# Tuning a nanobody against a head decoration protein

The surface this nanobody covers on the Hyphomicrobiales head decoration protein is mostly loop, with a few strand residues alongside. It mixes exposed backbone, hydrophobic side chains and small polar groups.

Target sequence: MTVLTEKLGPGSCIIQEGDHFYSRDVVVVAAGVGVTYPANTVLGKITASGKYAIYNPANNDGSQTVAAILIYPVTGEDEATVLRRHCQVKAPILNWFSGATDNQKTAGITALAALGIIAR

Starting nanobody: EVQLVESGGGLVQPGGSLRLSCAASGVTFGRNIVGWFRQAPGKGREFVATHYWLLGEWRTNYADSVKGRFTISRDNAGNSVYLQMNSLRAEDTAVYYCLFIRRIDDYYPRKEPYWGQGTQVTVSS

Predicted complex (target, then binder):
């Protein structure tokens, strides 16, 4: 595994996915005004708006449940391609919410597996 | 009540410098998003810079048009945010607005941004 000292590029966590990008969807990602989510950010879905934001189990708006992995960086609010199903990803380079413990990361990886996203 | 008061605007020649300040009351900046937008006559508000906490570290964004020339900084103890503007150009002429968005750590905010009243920057010979 190559350790990068700079920002990782789009899709850098992807090990394997199926043909025709079946593992992907286009969704609205809402990082916030003037905020950039990097590639490989683990996302949840806000129930009220249907928009995707950073996964954090302390949230109470729906984004406390994992839903996708961001493929390309998003600044502000924009349509973005995400991994939603049936792929394998590199667990060590996933970007987790601030202060995530090893137990919380393990729980998140287990929840991603329920979507068919295998992080190893 | 949240109030944001900008200062430091003025008239400056091309190539000059200005430092904008924004003092807040009614909130503590903390790890929330602070930043600057600007609005030139006849245009919508344009992003300039933000300073925020994400994924366990302080981060900044700059509009491409100002990268290398503008620097945002924050003084949480003084509840203030600054914009150092160097190498000013005529295109930088605008009303500059301070921005505050309540967002603690990696939580998506539900509230709209708070804006200041603006301070005029005019870059002219």
């Amino acid at each position: 595994m190559t350790v990068l000292t700079e920002k990782l590029g789009p899709g850098s966590c992807i090990i394997q996915e199926g043909d025709h990008f079946y593992s992907r969807d286009v969704v609205v990602v809402a990082a916030g005004v003037g905020v950039t989510y990097p590639a490989n950010t683990v996302l949840g879905k806000i129930t009220a708006s249907g928009k995707y934001a950073i996964y954090n189990p302390a949230n109470n708006d729906g984004s406390q449940t994992v839903a996708a992995i961001l493929i390309y960086p998003v600044t502000g609010e924009d349509e973005a391609t995400v991994l939603r199903r049936h792929c394998q990803v590199k667990a060590p380079i996933l970007n987790w919410f601030s202060g995530a413990t090893d137990n919380q990361k393990t729980a998140g990886i287990t929840a991603l597996a329920a979507l068919g996203i295998i992080a190893r | 009540e949240v109030q944001l008061v900008e200062s430091g605007g003025g008239l400056v020649q091309p190539g000059g410098s200005l430092r904008l300040s924004c003092a807040a009351s009614g909130v503590t900046f903390g790890r929330n998003i602070v930043g600057w937008f600007r609005q030139a006559p006849g245009k919508g508000r344009e992003f300039v810079a933000t300073h925020y906490w994400l994924l366990g570290e302080w981060r900044t964004n700059y509009a491409d048009s100002v990268k290398g020339r503008f620097t945002i900084s924050r003084d949480n103890a003084g509840n203030s945010v600054y914009l150092q503007m160097n190498s000013l150009r005529a295109e930088d002429t605008a009303v500059y607005y301070c921005l505050f968005i309540r967002r603690i750590d990696d939580y998506y905010p539900r509230k709209e941004p708070y804006w200041g009243q603006g301070t005029q920057v005019t870059v002219s010979s």

All structures and binding effects here are computed, and none was measured. Numbering is sequential along each chain, with no antibody scheme applied. Each step mutates the parent, meaning the best nanobody so far.

## Step 1: Positions 103 and 105

With R to N at position 103 and D to E at position 105, both in CDR3, the nanobody is predicted to bind more tightly. N103 gives up arginine's hydrogen bonds to target Y37 and the A31 backbone, while the previously unengaged position 105 gains a backbone hydrogen bond to target N56. Binder L55 also picks up target T41. Both mutations carry forward, and neither can be credited alone.

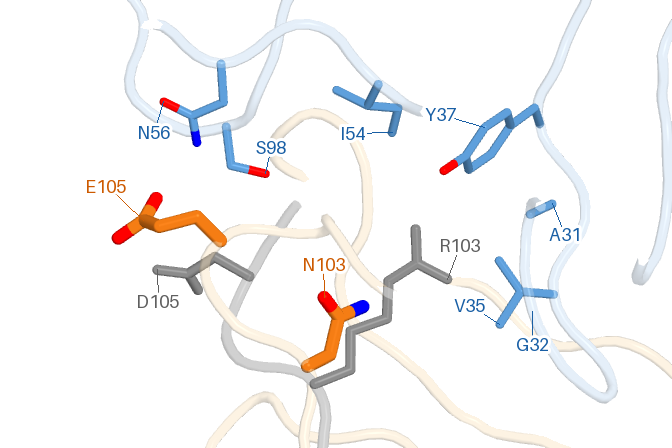
R to N at position 103 and D to E at position 105 (old side chains gray, new orange), with target A31, Y37 and N56 in blue. The close-ups each come from a single predicted structure, whose polar contacts are dashed; the text follows the consensus of the predictions, so the two can differ.

## Step 2: Positions 55 and 105

L to H at position 55 in CDR2, plus E to W at position 105, is far inferior by the score. The parent's L55 nestles among target P38, T41, I54, N95 and W96. Polar histidine may suit that largely hydrophobic pocket poorly, but the variant cannot be placed reliably, and tryptophan could share the blame. The parent stays.

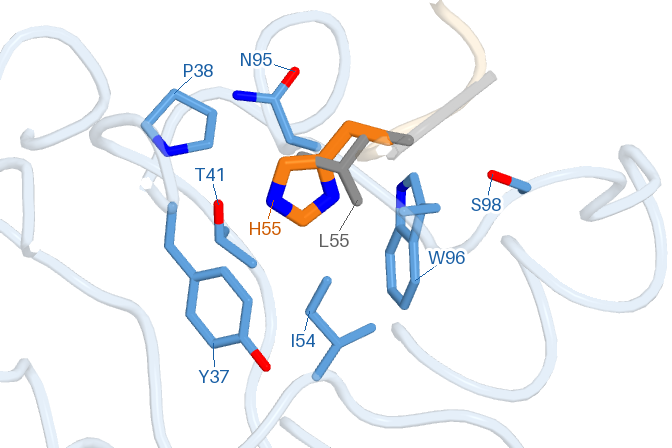
L to H at position 55, overlaid on the parent's pose near target P38, I54 and W96.

## Step 3: Positions 99 and 109

Changing L to F at position 99 and P to W at position 109 leaves predicted binding about level. In CDR3, F99 rests against target V33, which leucine only grazed, and W109 reaches target A30 and I46, where proline had no lasting contact. The extra packing brings no net benefit, so the pair is dropped.

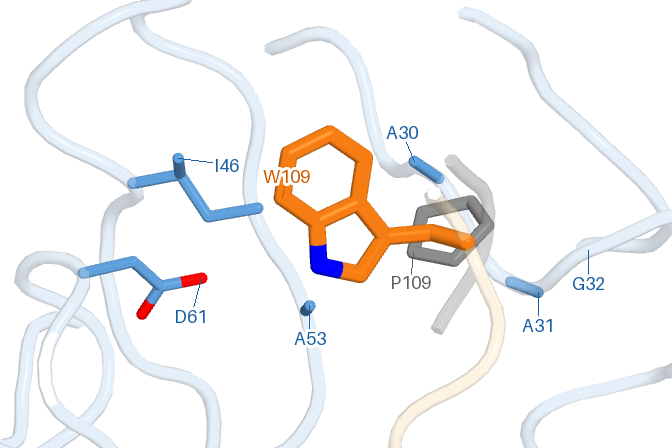
P to W at position 109, with target A30 and I46.

## Step 4: Positions 56, 107 and 108

G to L at position 56, Y to H at position 107 and Y to G at position 108 give much weaker predicted binding. L56 keeps its backbone hydrogen bond to target S98, and the two CDR3 tyrosines had little contact to lose. However, binder L54 loses target V35 and I54, and binder L55 loses T41. Replacing flexible glycine may distort CDR2, though that mutation is not isolated. None is kept.

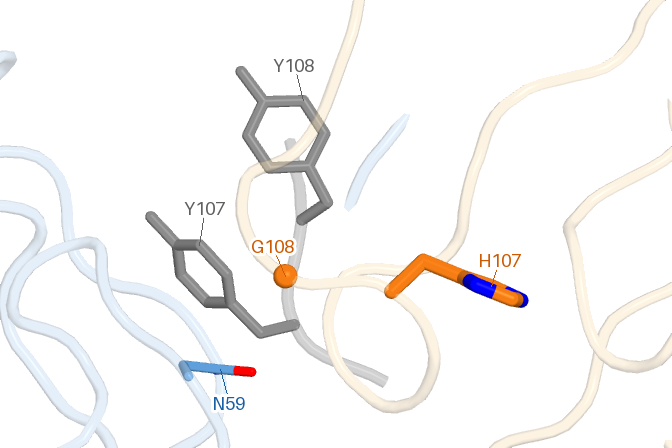
Y to H at position 107 and Y to G at position 108 near target N59, with the parent overlaid on the new pose.

## Step 5: Positions 55 and 109

The variant with L to R at position 55 and P to T at position 109 is far inferior by the score and is discarded. It has no dependable binding geometry. Since P109 was not engaging the target, putting a charge into leucine's pocket is the likelier cause.

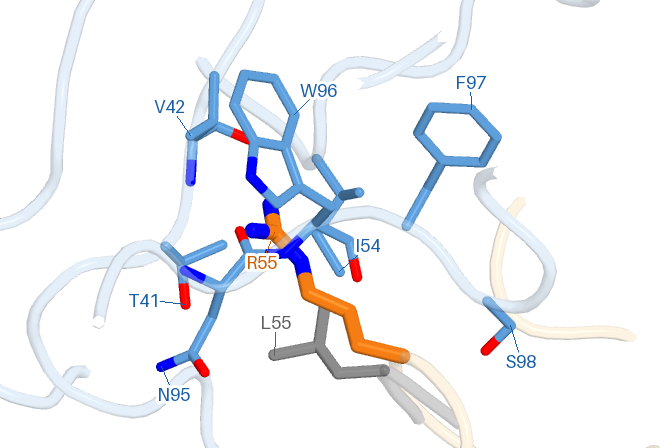
L to R at position 55, overlaid on the parent's pose near target T41, I54 and W96.

## Step 6: Positions 99 and 106

Pairing L to F at position 99 with D to N at position 106 is superior by the score, giving a new parent. F99 again firms up contact with target V33, and N106 brushes target N56 and N59, where aspartate had no persistent partner. A neutral amide may suit this asparagine-bearing loop, but the two contributions cannot be separated.

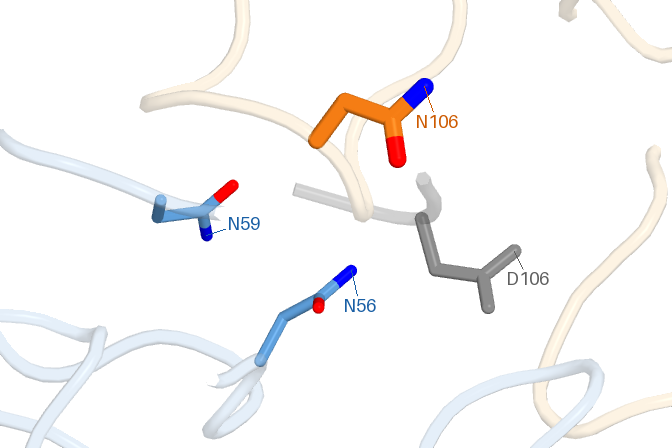
D to N at position 106 near target N56 and N59, with the parent overlaid on the new pose.

## Step 7: Positions 54 and 55

After L to G at position 54 and L to I at position 55, the nanobody is predicted to bind far more weakly. The parent's L54 lies against target V35, Y37 and I54. Glycine removes that side chain while isoleucine reshapes its neighbor, plausibly undermining CDR2 packing. No trustworthy complex emerges, and the parent stands.

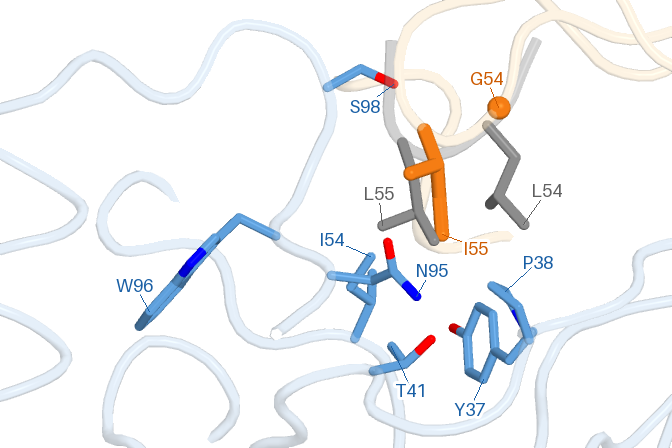
L to G at position 54 and L to I at position 55, with target Y37, P38 and I54.

## Step 8: Positions 52 and 99

Y to D at position 52 with F to A at position 99 proves far inferior by the score, and both are dropped. In the parent, CDR2's Y52 covers target V35 and hydrogen bonds to the T36 backbone, while F99 meets target V33. Swapping both rings for a charge and a methyl group may leave those valines poorly covered, although the variant's placement is uncertain.

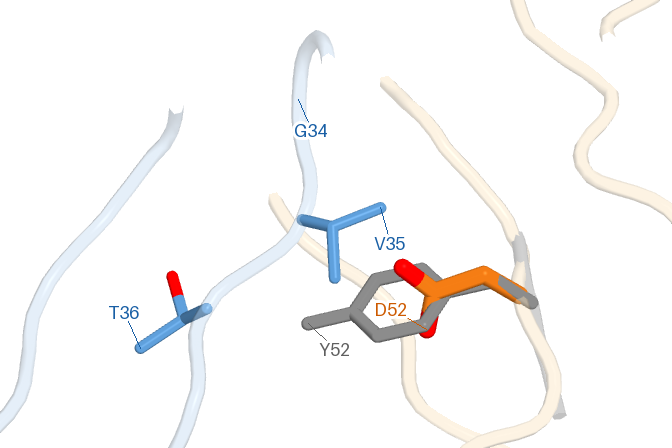
Y to D at position 52, overlaid on the parent's pose near target G34, V35 and T36.

## Step 9: Positions 53, 54 and 108

Combining W to N at position 53, L to F at position 54 and Y to W at position 108 sharply weakens predicted binding. The parent's W53 hydrogen bonds to target S98, its L54 sits against hydrophobic residues, and its Y108 now contacts target I46 and D61. Without a reliable model of the variant, any of the three could be responsible. The parent is retained.

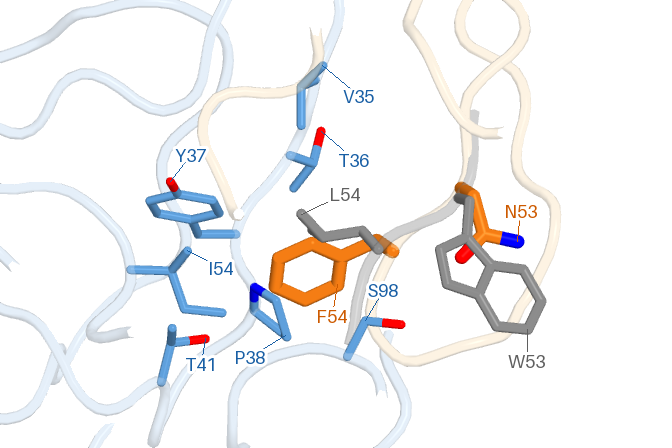
W to N at position 53 and L to F at position 54, with target V35, Y37 and S98.

## Step 10: Positions 55 and 108

L to P at position 55 and Y to S at position 108 make a design far inferior by the score, so neither is kept. Besides filling its pocket, binder L55 makes a backbone hydrogen bond to target S98. Proline could disrupt both roles, and serine may be too short to reach target I46. The binding mode is unresolved.

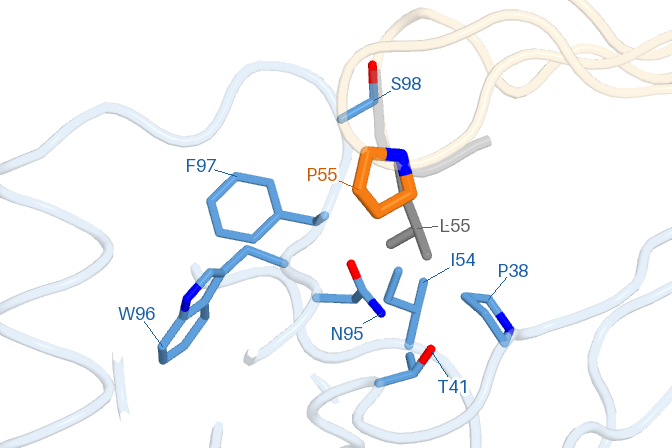
L to P at position 55, with target P38, W96 and S98.

## Step 11: Positions 55 and 105

With L to R at position 55 and E to D at position 105, binding is predicted to be much weaker. E105 in this parent lies against target I54 and hydrogen bonds to S98, which the shorter aspartate may struggle to match. As in step 5, an arginine at 55 accompanies an uncertain complex, suggesting the pocket disfavors it. The parent stays.

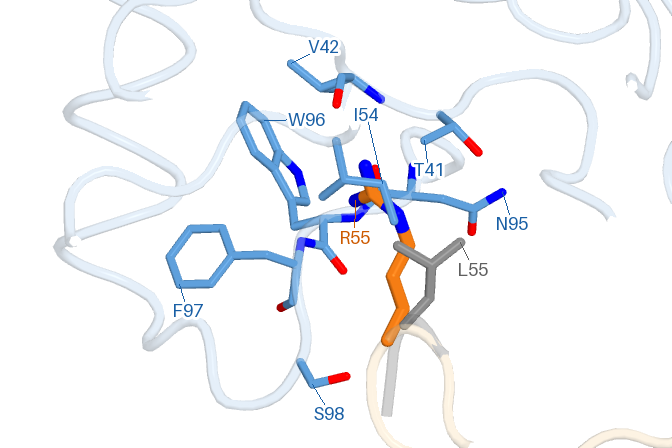
L to R at position 55, overlaid on the parent's pose near target I54, N95 and W96.

## Step 12: Positions 50, 102 and 107

T to S at position 50, R to Q at position 102 and Y to L at position 107 are together superior by the score, and all carry forward. S50 in CDR2 preserves the hydrogen bond to target G34's backbone, position 102 remains unengaged, and L107 loses tyrosine's contact with target D61. With packing also lost elsewhere, the contacts do not explain the gain.

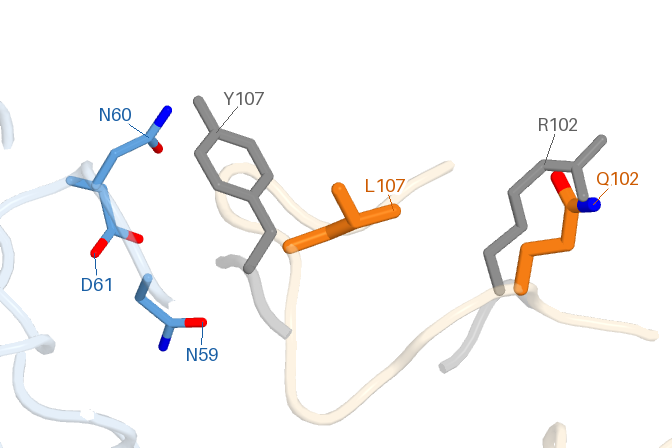
R to Q at position 102 and Y to L at position 107, with target N59, N60 and D61.

## Step 13: Positions 50, 52 and 104

The design with S to N at position 50, Y to G at position 52 and I to H at position 104 is predicted to bind more tightly and becomes the parent. N50 keeps the bond to target G34 and adds one to T36. G52 gives up tyrosine's contacts, but target V35 stays covered by CDR3's H104, as it was by isoleucine, and regains binder I33. The longer amide at 50 may help compensate for the missing ring.

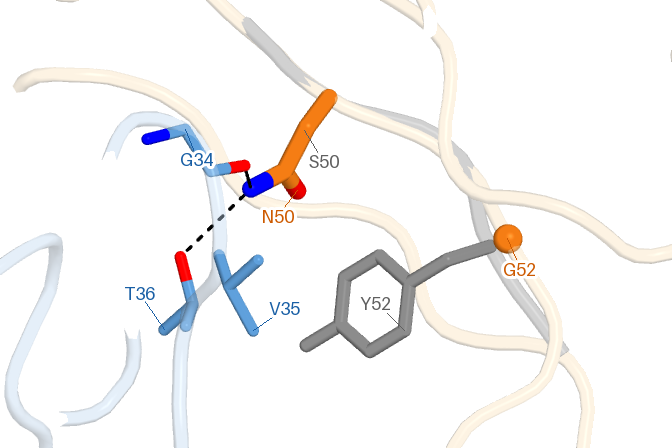
S to N at position 50 and Y to G at position 52 near target G34, V35 and T36, with the parent overlaid on the new pose.

## Step 14: Positions 55, 99 and 113

L to I at position 55, F to A at position 99 and P to A at position 113 leave the design far inferior by the score. I55 retains leucine's partners, but the CDR3 alanines lose target G34 and V33. The nanobody shifts, its W53 losing the bond to target S98 and its L54 leaving target Y37 and I54. The lost CDR3 support may matter as much as the new shape at 55. All three are dropped.

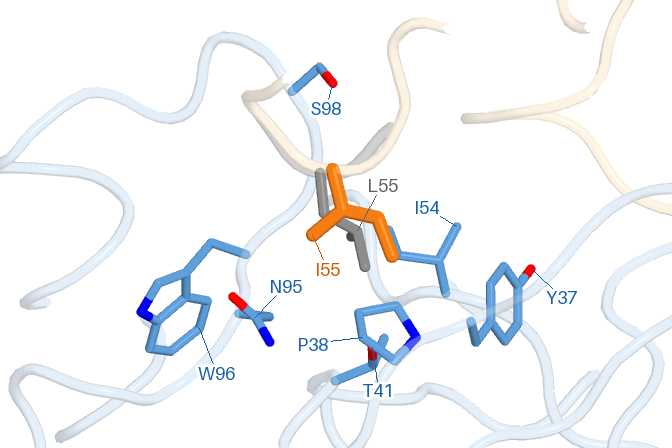
L to I at position 55, with target P38, T41, I54 and W96.

## Step 15: Positions 33, 99 and 108

Mutating I to T at position 33 in CDR1, F to N at position 99 and Y to R at position 108 gives far weaker predicted binding. The original side chains lie against target V35, G34 and I46, respectively. More polar replacements probably serve those nonpolar contacts poorly, though no convincing complex is available to check. The parent stands.

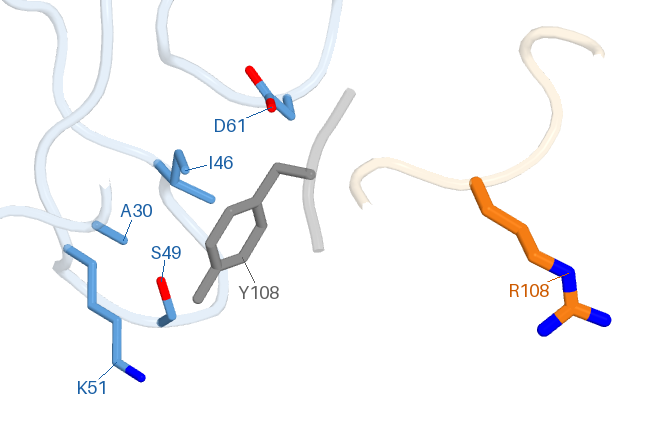
Y to R at position 108, overlaid on the parent's pose near target I46, S49 and K51.

## Step 16: Positions 106, 108 and 110

With N to D at position 106, Y to W at position 108 and R to H at position 110, the variant is far inferior by the score and is set aside. All three parent residues make hydrogen bonds: N106 to target N56, Y108 to target S49, and R110 to target Y37 and the A30 and A31 backbone. Histidine likely lacks arginine's reach, but the variant's geometry is too uncertain to single it out.

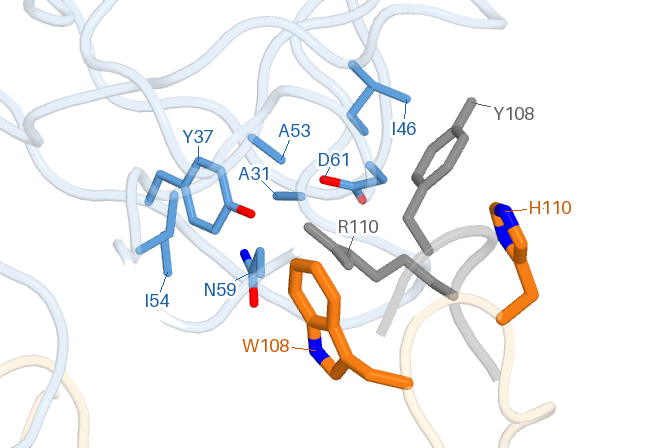
Y to W at position 108 and R to H at position 110, overlaid on the parent's pose near target A31, Y37 and I46.

## Step 17: Positions 33, 106 and 112

I to Q at position 33, N to I at position 106 and E to G at position 112 yield a nanobody predicted to bind much more weakly. Glutamine brings polarity to a contact with target V35, and isoleucine's side chain cannot hydrogen bond to target N56. E112 has no stable partner, but glycine might loosen CDR3. The variant cannot be positioned with confidence, and the parent remains.

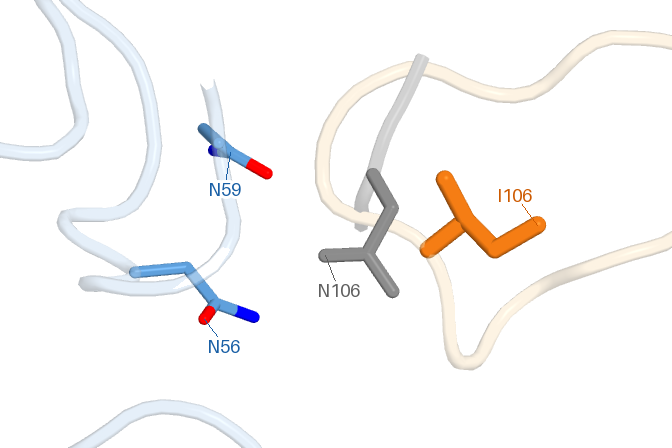
N to I at position 106, overlaid on the parent's pose near target N56 and N59.

## What this target wants from a binder

The best design comes from step 13 and incorporates steps 1, 6 and 12. It is far superior to the start by the score, with a confidently predicted interface.

Final nanobody: EVQLVESGGGLVQPGGSLRLSCAASGVTFGRNIVGWFRQAPGKGREFVANHGWLLGEWRTNYADSVKGRFTISRDNAGNSVYLQMNSLRAEDTAVYYCFFIQNHENLYPRKEPYWGQGTQVTVSS

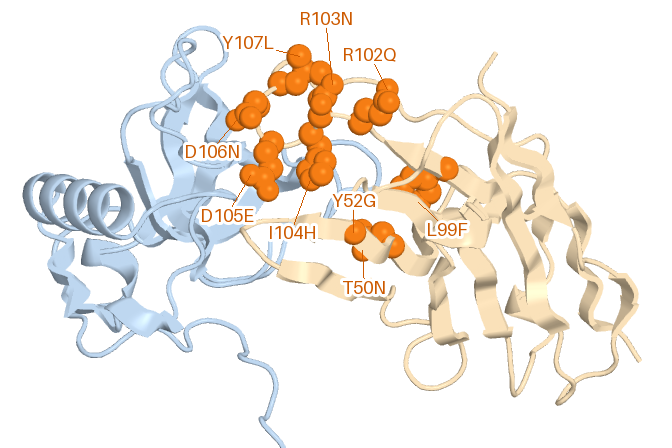
The final complex, with the target pale blue, the nanobody pale orange and side chains that differ from the start as orange spheres.

The predictions favor a hydrophobic CDR2 anchor: binder L55 in the pocket formed by target P38, T41, I54, N95 and W96, with binder L54 beside it. Every variant replacing L55 fares far worse, though each also carries other mutations. They also favor nonpolar cover over target V33 to V35, supplied by binder I33, F99 and P113 with framework F37 and W115.

Around that core, the favored design places hydrogen bonding side chains: N50 for target G34 and T36, W53 and E105 for target S98, N106 for target N56, Y108 for target S49, and the long R110 for target A30, A31 and Y37.

The predictions argue against charge or proline at 55, small or polar residues at 99, and polar replacements at 33, all inferred from combined mutations. They do not reward contact for its own sake: added packing can leave the outcome unchanged, and a design can improve while losing an aromatic ring.